# Fitting a minibinder to a DUF3168 protein

A glutamine on one strand of the target, a DUF3168 domain-containing protein from Burkholderiales, is the meeting point for a strand and a helix of this 92-residue minibinder. Its amide can both donate and accept hydrogen bonds, and around it lie hydrophobic side chains and acidic loops. Every structure and every effect on binding described here is computed, not measured.

The target sequence: MSMESDLSTLLKTVCPRTFPDVADIGTAPPFIAWQLLGGESLRALDNTALDKRNSYVQVSVYSLTRAESLAKIRAAEEAMCASHAFTCTPMGEPLATYEPDTKLYGAIQRFSIWAAR

The starting binder: GKSYFSPWILPLPDGSDAVATFLIREDDDGDVTVTATINADDDDDIDVDAAALSEISRRARYYLYVAFGGDSDVDSASYDADNRRLTLRRRR

This is the structural model for those sequences.
Amino acid sequence: MSMESDLSTLLKTVCPRTFPDVADIGTAPPFIAWQLLGGESLRALDNTALDKRNSYVQVSVYSLTRAESLAKIRAAEEAMCASHAFTCTPMGEPLATYEPDTKLYGAIQRFSIWAAR
Amino acid sequence: GKSYFSPWILPLPDGSDAVATFLIREDDDGDVTVTATINADDDDDIDVDAAALSEISRRARYYLYVAFGGDSDVDSASYDADNRRLTLRRRR
Repeated sequence: MSMESDLSTLLKTVCPRTFPDVADIGTAPPFIAWQLLGGESLRALDNTALDKRNSYVQVSVYSLTRAESLAKIRAAEEAMCASHAFTCTPMGEPLATYEPDTKLYGAIQRFSIWAAR
Repeated sequence: GKSYFSPWILPLPDGSDAVATFLIREDDDGDVTVTATINADDDDDIDVDAAALSEISRRARYYLYVAFGGDSDVDSASYDADNRRLTLRRRR
């Protein structure tokens, strides 16, 4: 199981409409978009691969209300931090936003994840 | 045509964060426009430097590829500083 597959599956327990990278504008809220940002590239001193890989991830929740978007991003954080599939640390508190073209409230947060290679 | 969006947290020179909202739209002629609009709660004094523009330009090309495939050949690119909006176009 890859970290990406585990993350997608876990986020779908918070919101079934979960997509990598981009969301179709017609998607009914609430929905989640997540994307990889890179991560720390580390190897052992003998230049062999470590048994873990680091990834930075951005998770974005959009909803019809500010309260729901915040509640869902917080539920996503709790689920990710409680998961046994990987080790997740938030890289900050959620950033609240509003998208005027779709009239949706967004909540966006970044995470550092360590998972098996 | 199909339309997509994605947000991106954009660090600014003053240490605050803005959100760049990307809209990726295909019109009836098959031309694709990607717009990235930089928004923050406070409206007036967002300083968008060259590094931020380069970052959102790279991200806009990535979203064009993810949404519509093919190469990232862009016919035009422009930045409207008054509206803090980057526009990339790919014509058919």

That glutamine is Q35. The binder's first strand pairs with the backbone of target A23 and I25, then runs past Q35 toward I108 and R110. Its second strand faces target L95 through D101, and its first helix covers target D21, V22 and Q35. Each variant is made from the incumbent, the best design so far, and compared with it.

## The first strand and the helix

What happens when the binder takes Y4F and D41E? The pair is predicted to be tolerated, with no real gain, so the starting design stays. F4 rests against target V22, A23 and D24 just as tyrosine does, suggesting that the hydroxyl adds little. Binder position 41, in a loop, makes no lasting contact either way.

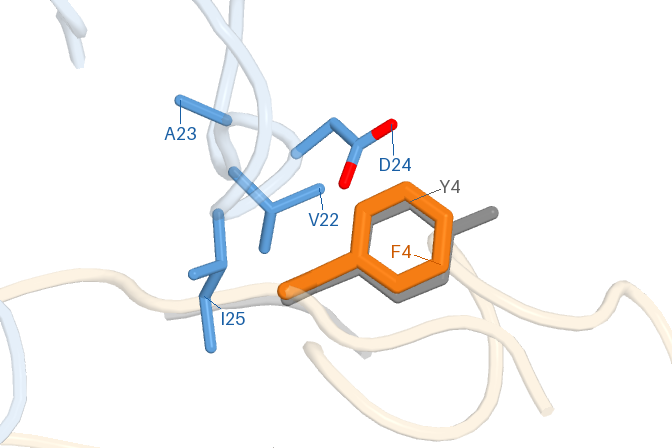
Y4F beside target V22, A23, D24 and I25, with the old side chain gray, the new one orange and target residues blue. Throughout, dashed lines are the polar contacts of just the one model drawn; the text follows the consensus of the predictions, so the two can differ.

How do F5M and Y62E fare? They are predicted to be severely damaging. In the incumbent, binder F5 nestles against target I25, F31 and Y62, while the binder's own Y62, on the helix, hydrogen-bonds to target D21. The variant cannot be placed reliably, but a glutamate facing that aspartate would plausibly be repelled.

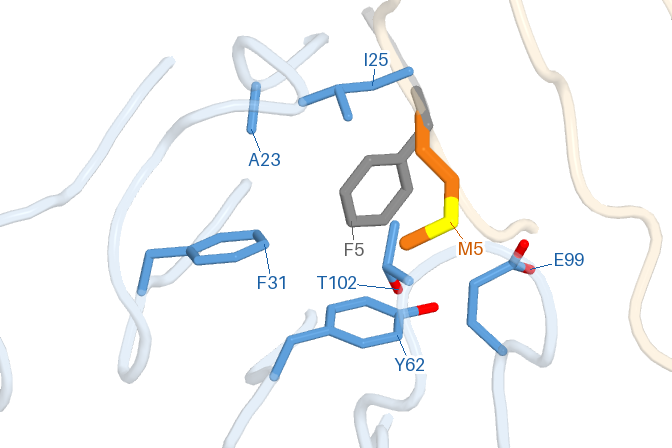
F5M, overlaid on the incumbent's pose, among target A23, I25, F31, Y62, E99 and T102.

What about Y4I, R59A and Y63F? Heavy damage is predicted, and no dependable complex emerges. The helix residues R59 and Y63 both hydrogen-bond to target Q35, which alanine and phenylalanine side chains cannot do. That may explain the result, although position 4 also loses its ring.

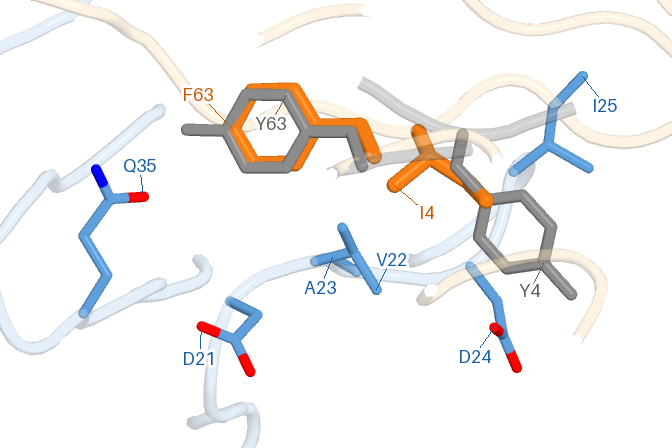
Y4I and Y63F with target D21 through I25 and Q35.

Where do Y4K, F5V and I9L lead? This trio is predicted to be very damaging, leaving the binder's position uncertain. Binder I9 normally lies against target I108 and R110, its backbone bonded to Q58 and R110. Leucine changes that shape while positions 4 and 5 give up their rings, so packing may suffer all along the strand.

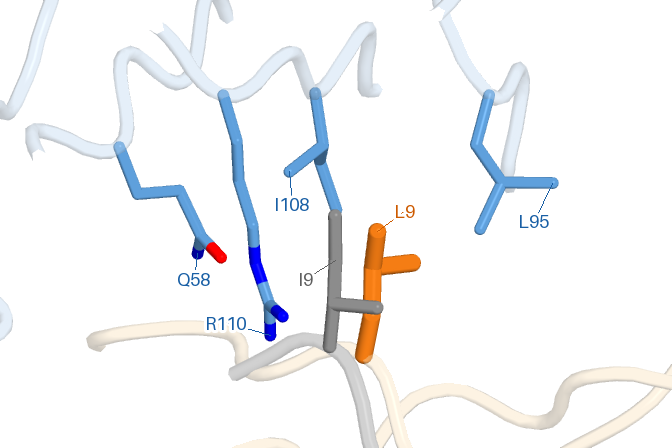
I9L next to target Q58, L95, I108 and R110.

## Around the target's I25 loop

What do S3G and L23I bring? They are predicted to be advantageous, and the variant becomes the incumbent. G3 keeps the backbone hydrogen bond to target I25 but loses serine's packing there. On the second strand, L23 leans on target D101, whereas I23 only grazes D101 and I25. These lighter contacts do not explain the gain.

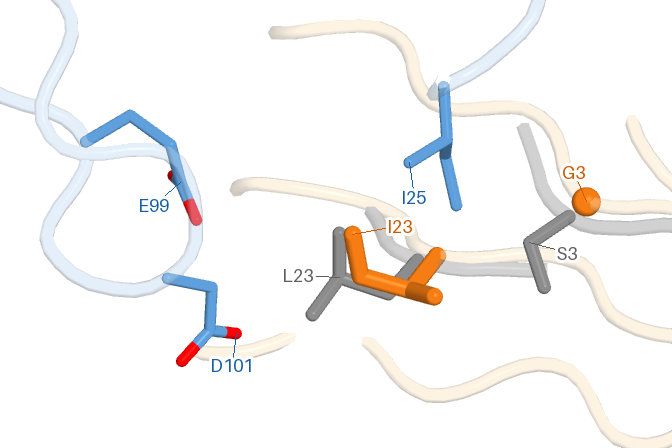
S3G and L23I near target I25, E99 and D101.

How does F5M do when paired with V66A? The prediction is strongly damaging, with no trustworthy bound structure. Methionine replaces the ring lying against target F31 and Y62, and alanine shortens a helix side chain that covers target D21. Either change could be responsible.

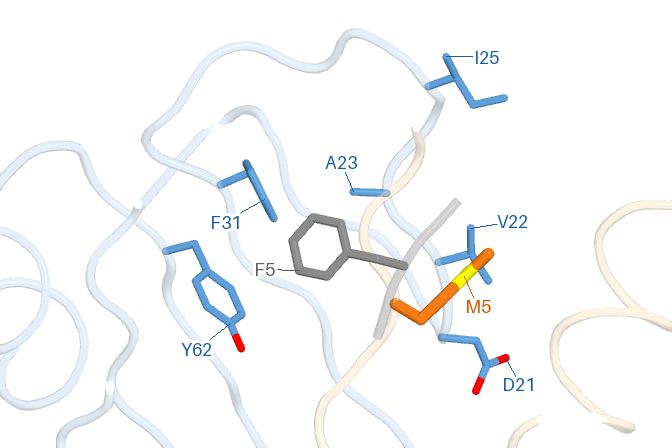
F5M with target D21, V22, A23, I25, F31 and Y62.

And F5L with R59L? This too is predicted to be highly damaging, and the binder finds no clear seat. Leucine lacks the flat face that F5 offers target F31 and Y62, and at binder position 59 it cannot reproduce arginine's hydrogen bond to target Q35.

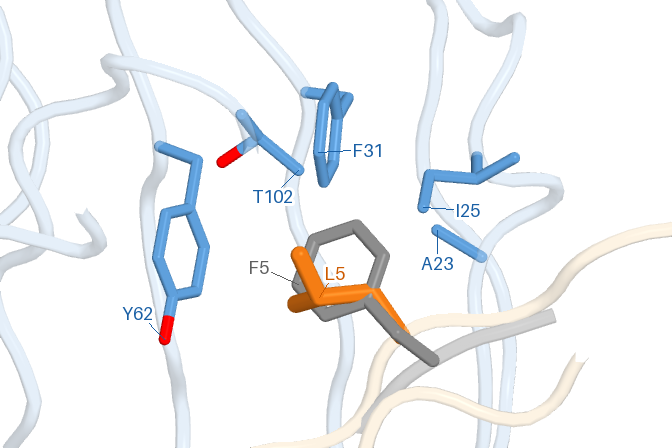
F5L among target A23, I25, F31, Y62 and T102.

What follows from G3R and R25D? Severe damage is expected, and the binding geometry is unresolved. In the incumbent, G3 pairs with the backbone of target I25, which the second strand's R25 just brushes. Arginine might crowd position 3, while aspartate brings negative charge toward an already acidic surface.

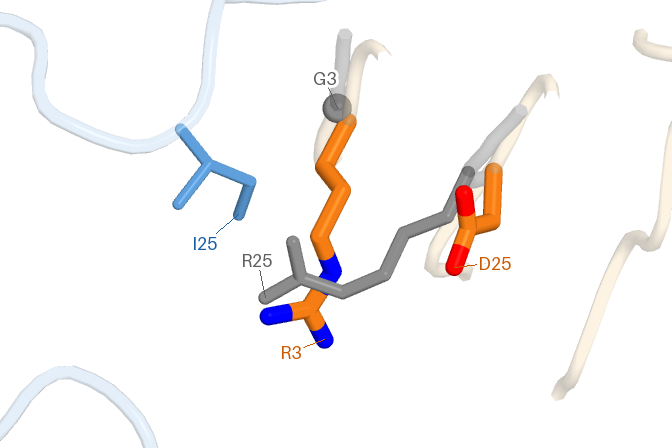
G3R and R25D around target I25.

What if the mutations are G3P and R59E? They are predicted to be badly damaging, with no credible placement. Proline has no backbone NH to donate, which could disrupt the pairing with target I25. Glutamate, meanwhile, reverses the charge of a helix residue that bonds to target Q35.

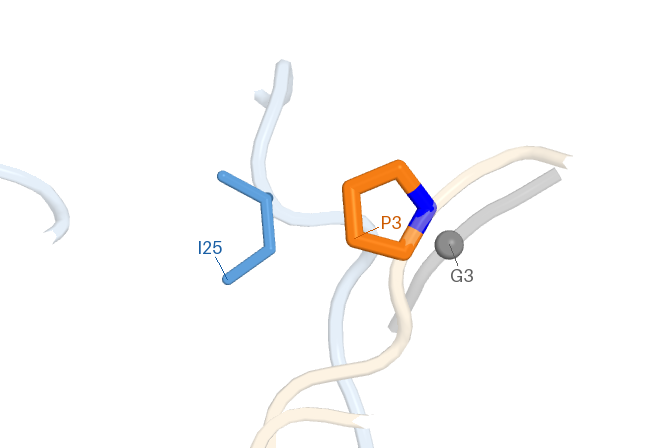
G3P beside target I25.

## Across the target's sheet and toward E99

How does the binder respond to P7A, W8Y and R89I? The set is predicted to be advantageous and is carried forward. A7 retains the backbone hydrogen bonds to target Q35 and Q58 and still touches target Y62, but gives up proline's contacts with S60 and I108. Where W8 presses on target Q35 and L37, Y8 only skims them, along with Q58 and R110. Position 89, on the fifth strand, has no steady contact before or after.

Elsewhere, binder F5 reaches target T102, and binder S6 loses its bond to Q35. The strand may settle more comfortably, but the contacts offer no clear cause.

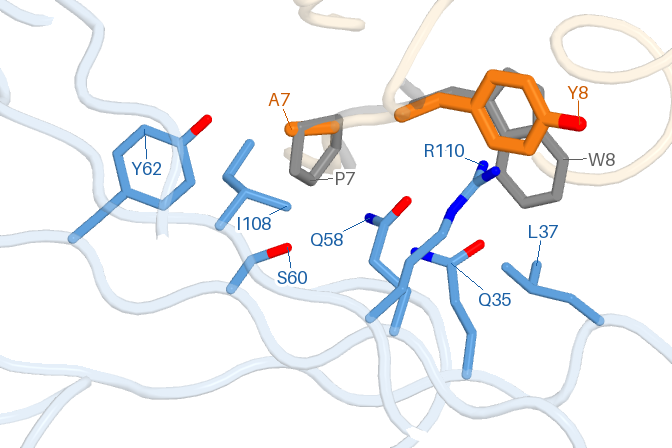
P7A and W8Y against target Q35, L37, Q58, S60, Y62, I108 and R110.

What comes of combining F5M with T21R? The combination is predicted to be advantageous, making it the new incumbent. T21's hydrogen bond to target E99 gives way to a salt bridge from R21, which also bonds to the backbone of target Y98. M5 keeps the backbone pairing with target A23 and the packing on F31, Y62, E99 and T102, and adds I25. Binder S6 regains target Q35, while binder I9 and I23 pick up target Q109 and I25, respectively.

A long, positive side chain seems well suited to this acidic edge, though neither mutation is tested alone. Methionine evidently can fit at position 5, so its earlier setbacks may reflect the accompanying helix mutations or the earlier backgrounds.

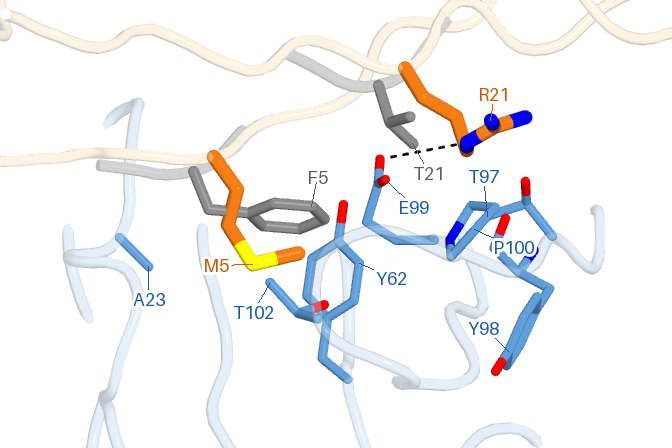
F5M and T21R with target A23, Y62, T97 through P100, and T102.

What is the effect of Y4L, A7Q and V19T? It is predicted to be deeply damaging, and no convincing complex forms. Leucine removes the ring lying along target V22 through D24, and glutamine adds polar bulk where the binder's backbone bonds to target Q35 and Q58. Threonine puts a hydroxyl into V19's contact with target L95 and T97. Any of these could contribute.

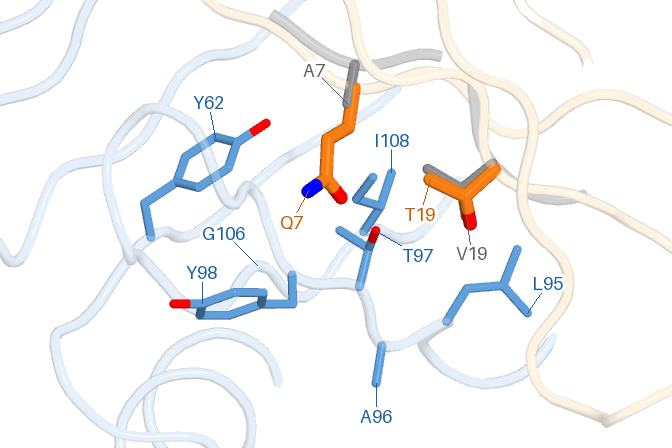
A7Q and V19T, overlaid on the incumbent's pose, near target Y62, L95 through Y98, G106 and I108.

How do A7M and R25K compare? They are predicted to be tolerated, about level with the incumbent, which stays. M7 reaches target S60, Y62, G106 and I108, and its backbone trades a bond to Q58 for one to Y62. However, the salt bridge that binder R25 now makes with target D101 disappears, as K25 lies against I25 instead. Binder S6 also loses its bond to target Q35, so gains and losses may cancel.

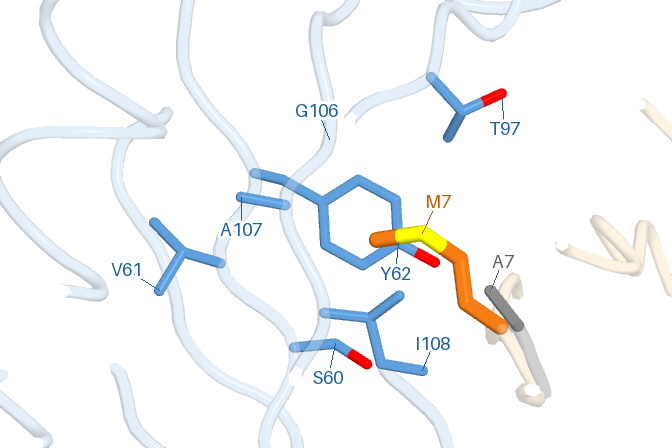
A7M among target S60, V61, Y62, T97, G106, A107 and I108.

## Where the binder's strands meet charged residues

What do Y4D, R21G and R25Y do? They are predicted to be severely damaging, with no reliable docking. Neither replacement for the arginines can form their salt bridges to target E99 and D101, and aspartate takes the place of a ring beside target D24. All three mutations shift the binder's charge negative, probably a poor match for this surface.

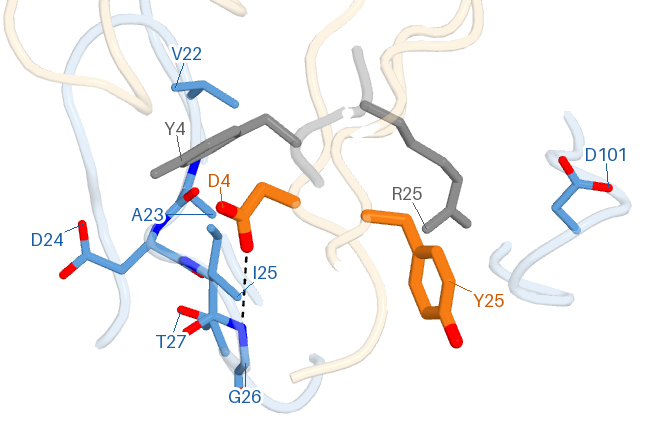
Y4D and R25Y with target V22 through T27 and D101.

How do I9R, A18L and R25M turn out? The modelled effect is very damaging. R9 finds hydrogen bonds to the backbone of target E93 and I108, but loses isoleucine's backbone bond to R110 and its packing on Q58, Q109 and R110. Positive charge may be unwelcome so near target R110. Binder L18 loses alanine's faint touch on target L95, and M25 forfeits the salt bridge to D101, so the blame may be shared.

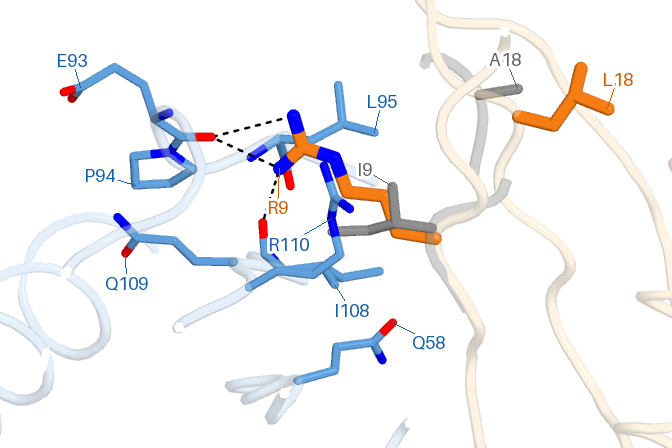
I9R and A18L near target Q58, E93, P94, L95, I108, Q109 and R110.

What happens with M5E and S6T? Both together are predicted to be highly damaging. E5 holds on to target A23 and I25 but loses F31, Y62, E99 and T102, as might be expected of a carboxylate in a largely hydrophobic pocket with an acidic rim. T6 keeps serine's contacts with target D21 and V22 but drops the bond to Q35. Binder R21 also lets go of the target Y98 backbone.

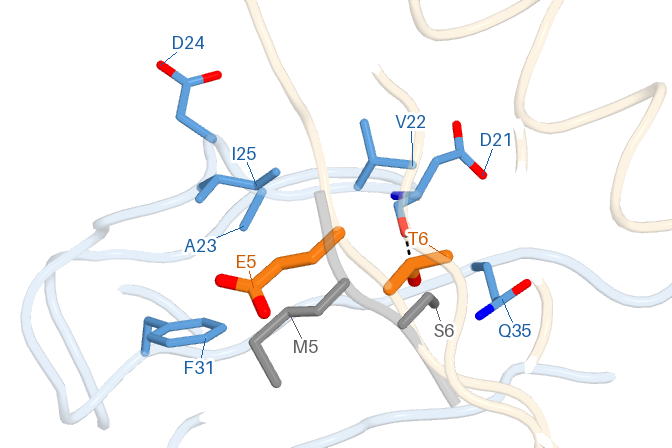
M5E and S6T beside target D21 through I25, F31 and Q35.

## The whole interface

The best design carries S3G, F5M, P7A, W8Y, T21R, L23I and R89I. It is predicted to bind far better than the start, with a confidently modelled interface.

Its sequence: GKGYMSAYILPLPDGSDAVARFIIREDDDGDVTVTATINADDDDDIDVDAAALSEISRRARYYLYVAFGGDSDVDSASYDADNRRLTLIRRR

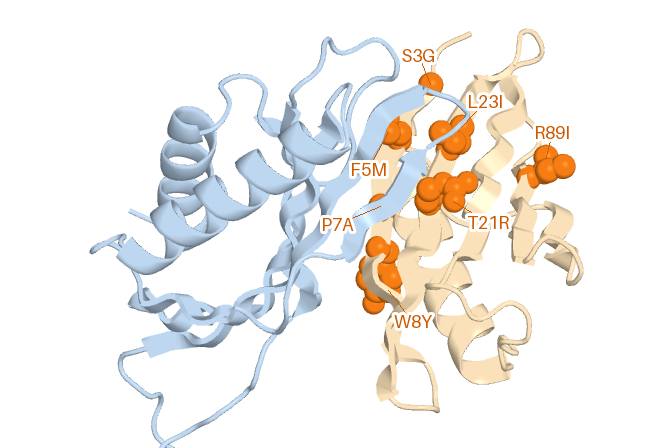
The final complex, with the target pale blue, the binder pale orange and side chains that differ from the start as orange spheres.

The predictions favor a first strand whose backbone bonds to target I25, A23, Q35, Q58 and R110 through binder positions 3, 5, 7 and 9. Along it, they favor glycine at 3, an aromatic ring at 4, methionine or phenylalanine at 5, serine at 6, alanine or methionine at 7, tyrosine at 8 and isoleucine at 9. On the second strand, they favor hydrophobic V19 and I23, with arginines at 21 and 25 facing target E99 and D101.

The binder's helix contacts, R59, Y62, Y63 and V66, look worth preserving around target D21, V22 and Q35, since every variant that alters one is predicted to be damaging. The predictions also discourage new acidic side chains facing the target's acidic loops, charge at positions 5 or 9, and proline or arginine at 3. Because the mutations always come in groups, each of these single-position preferences remains an inference.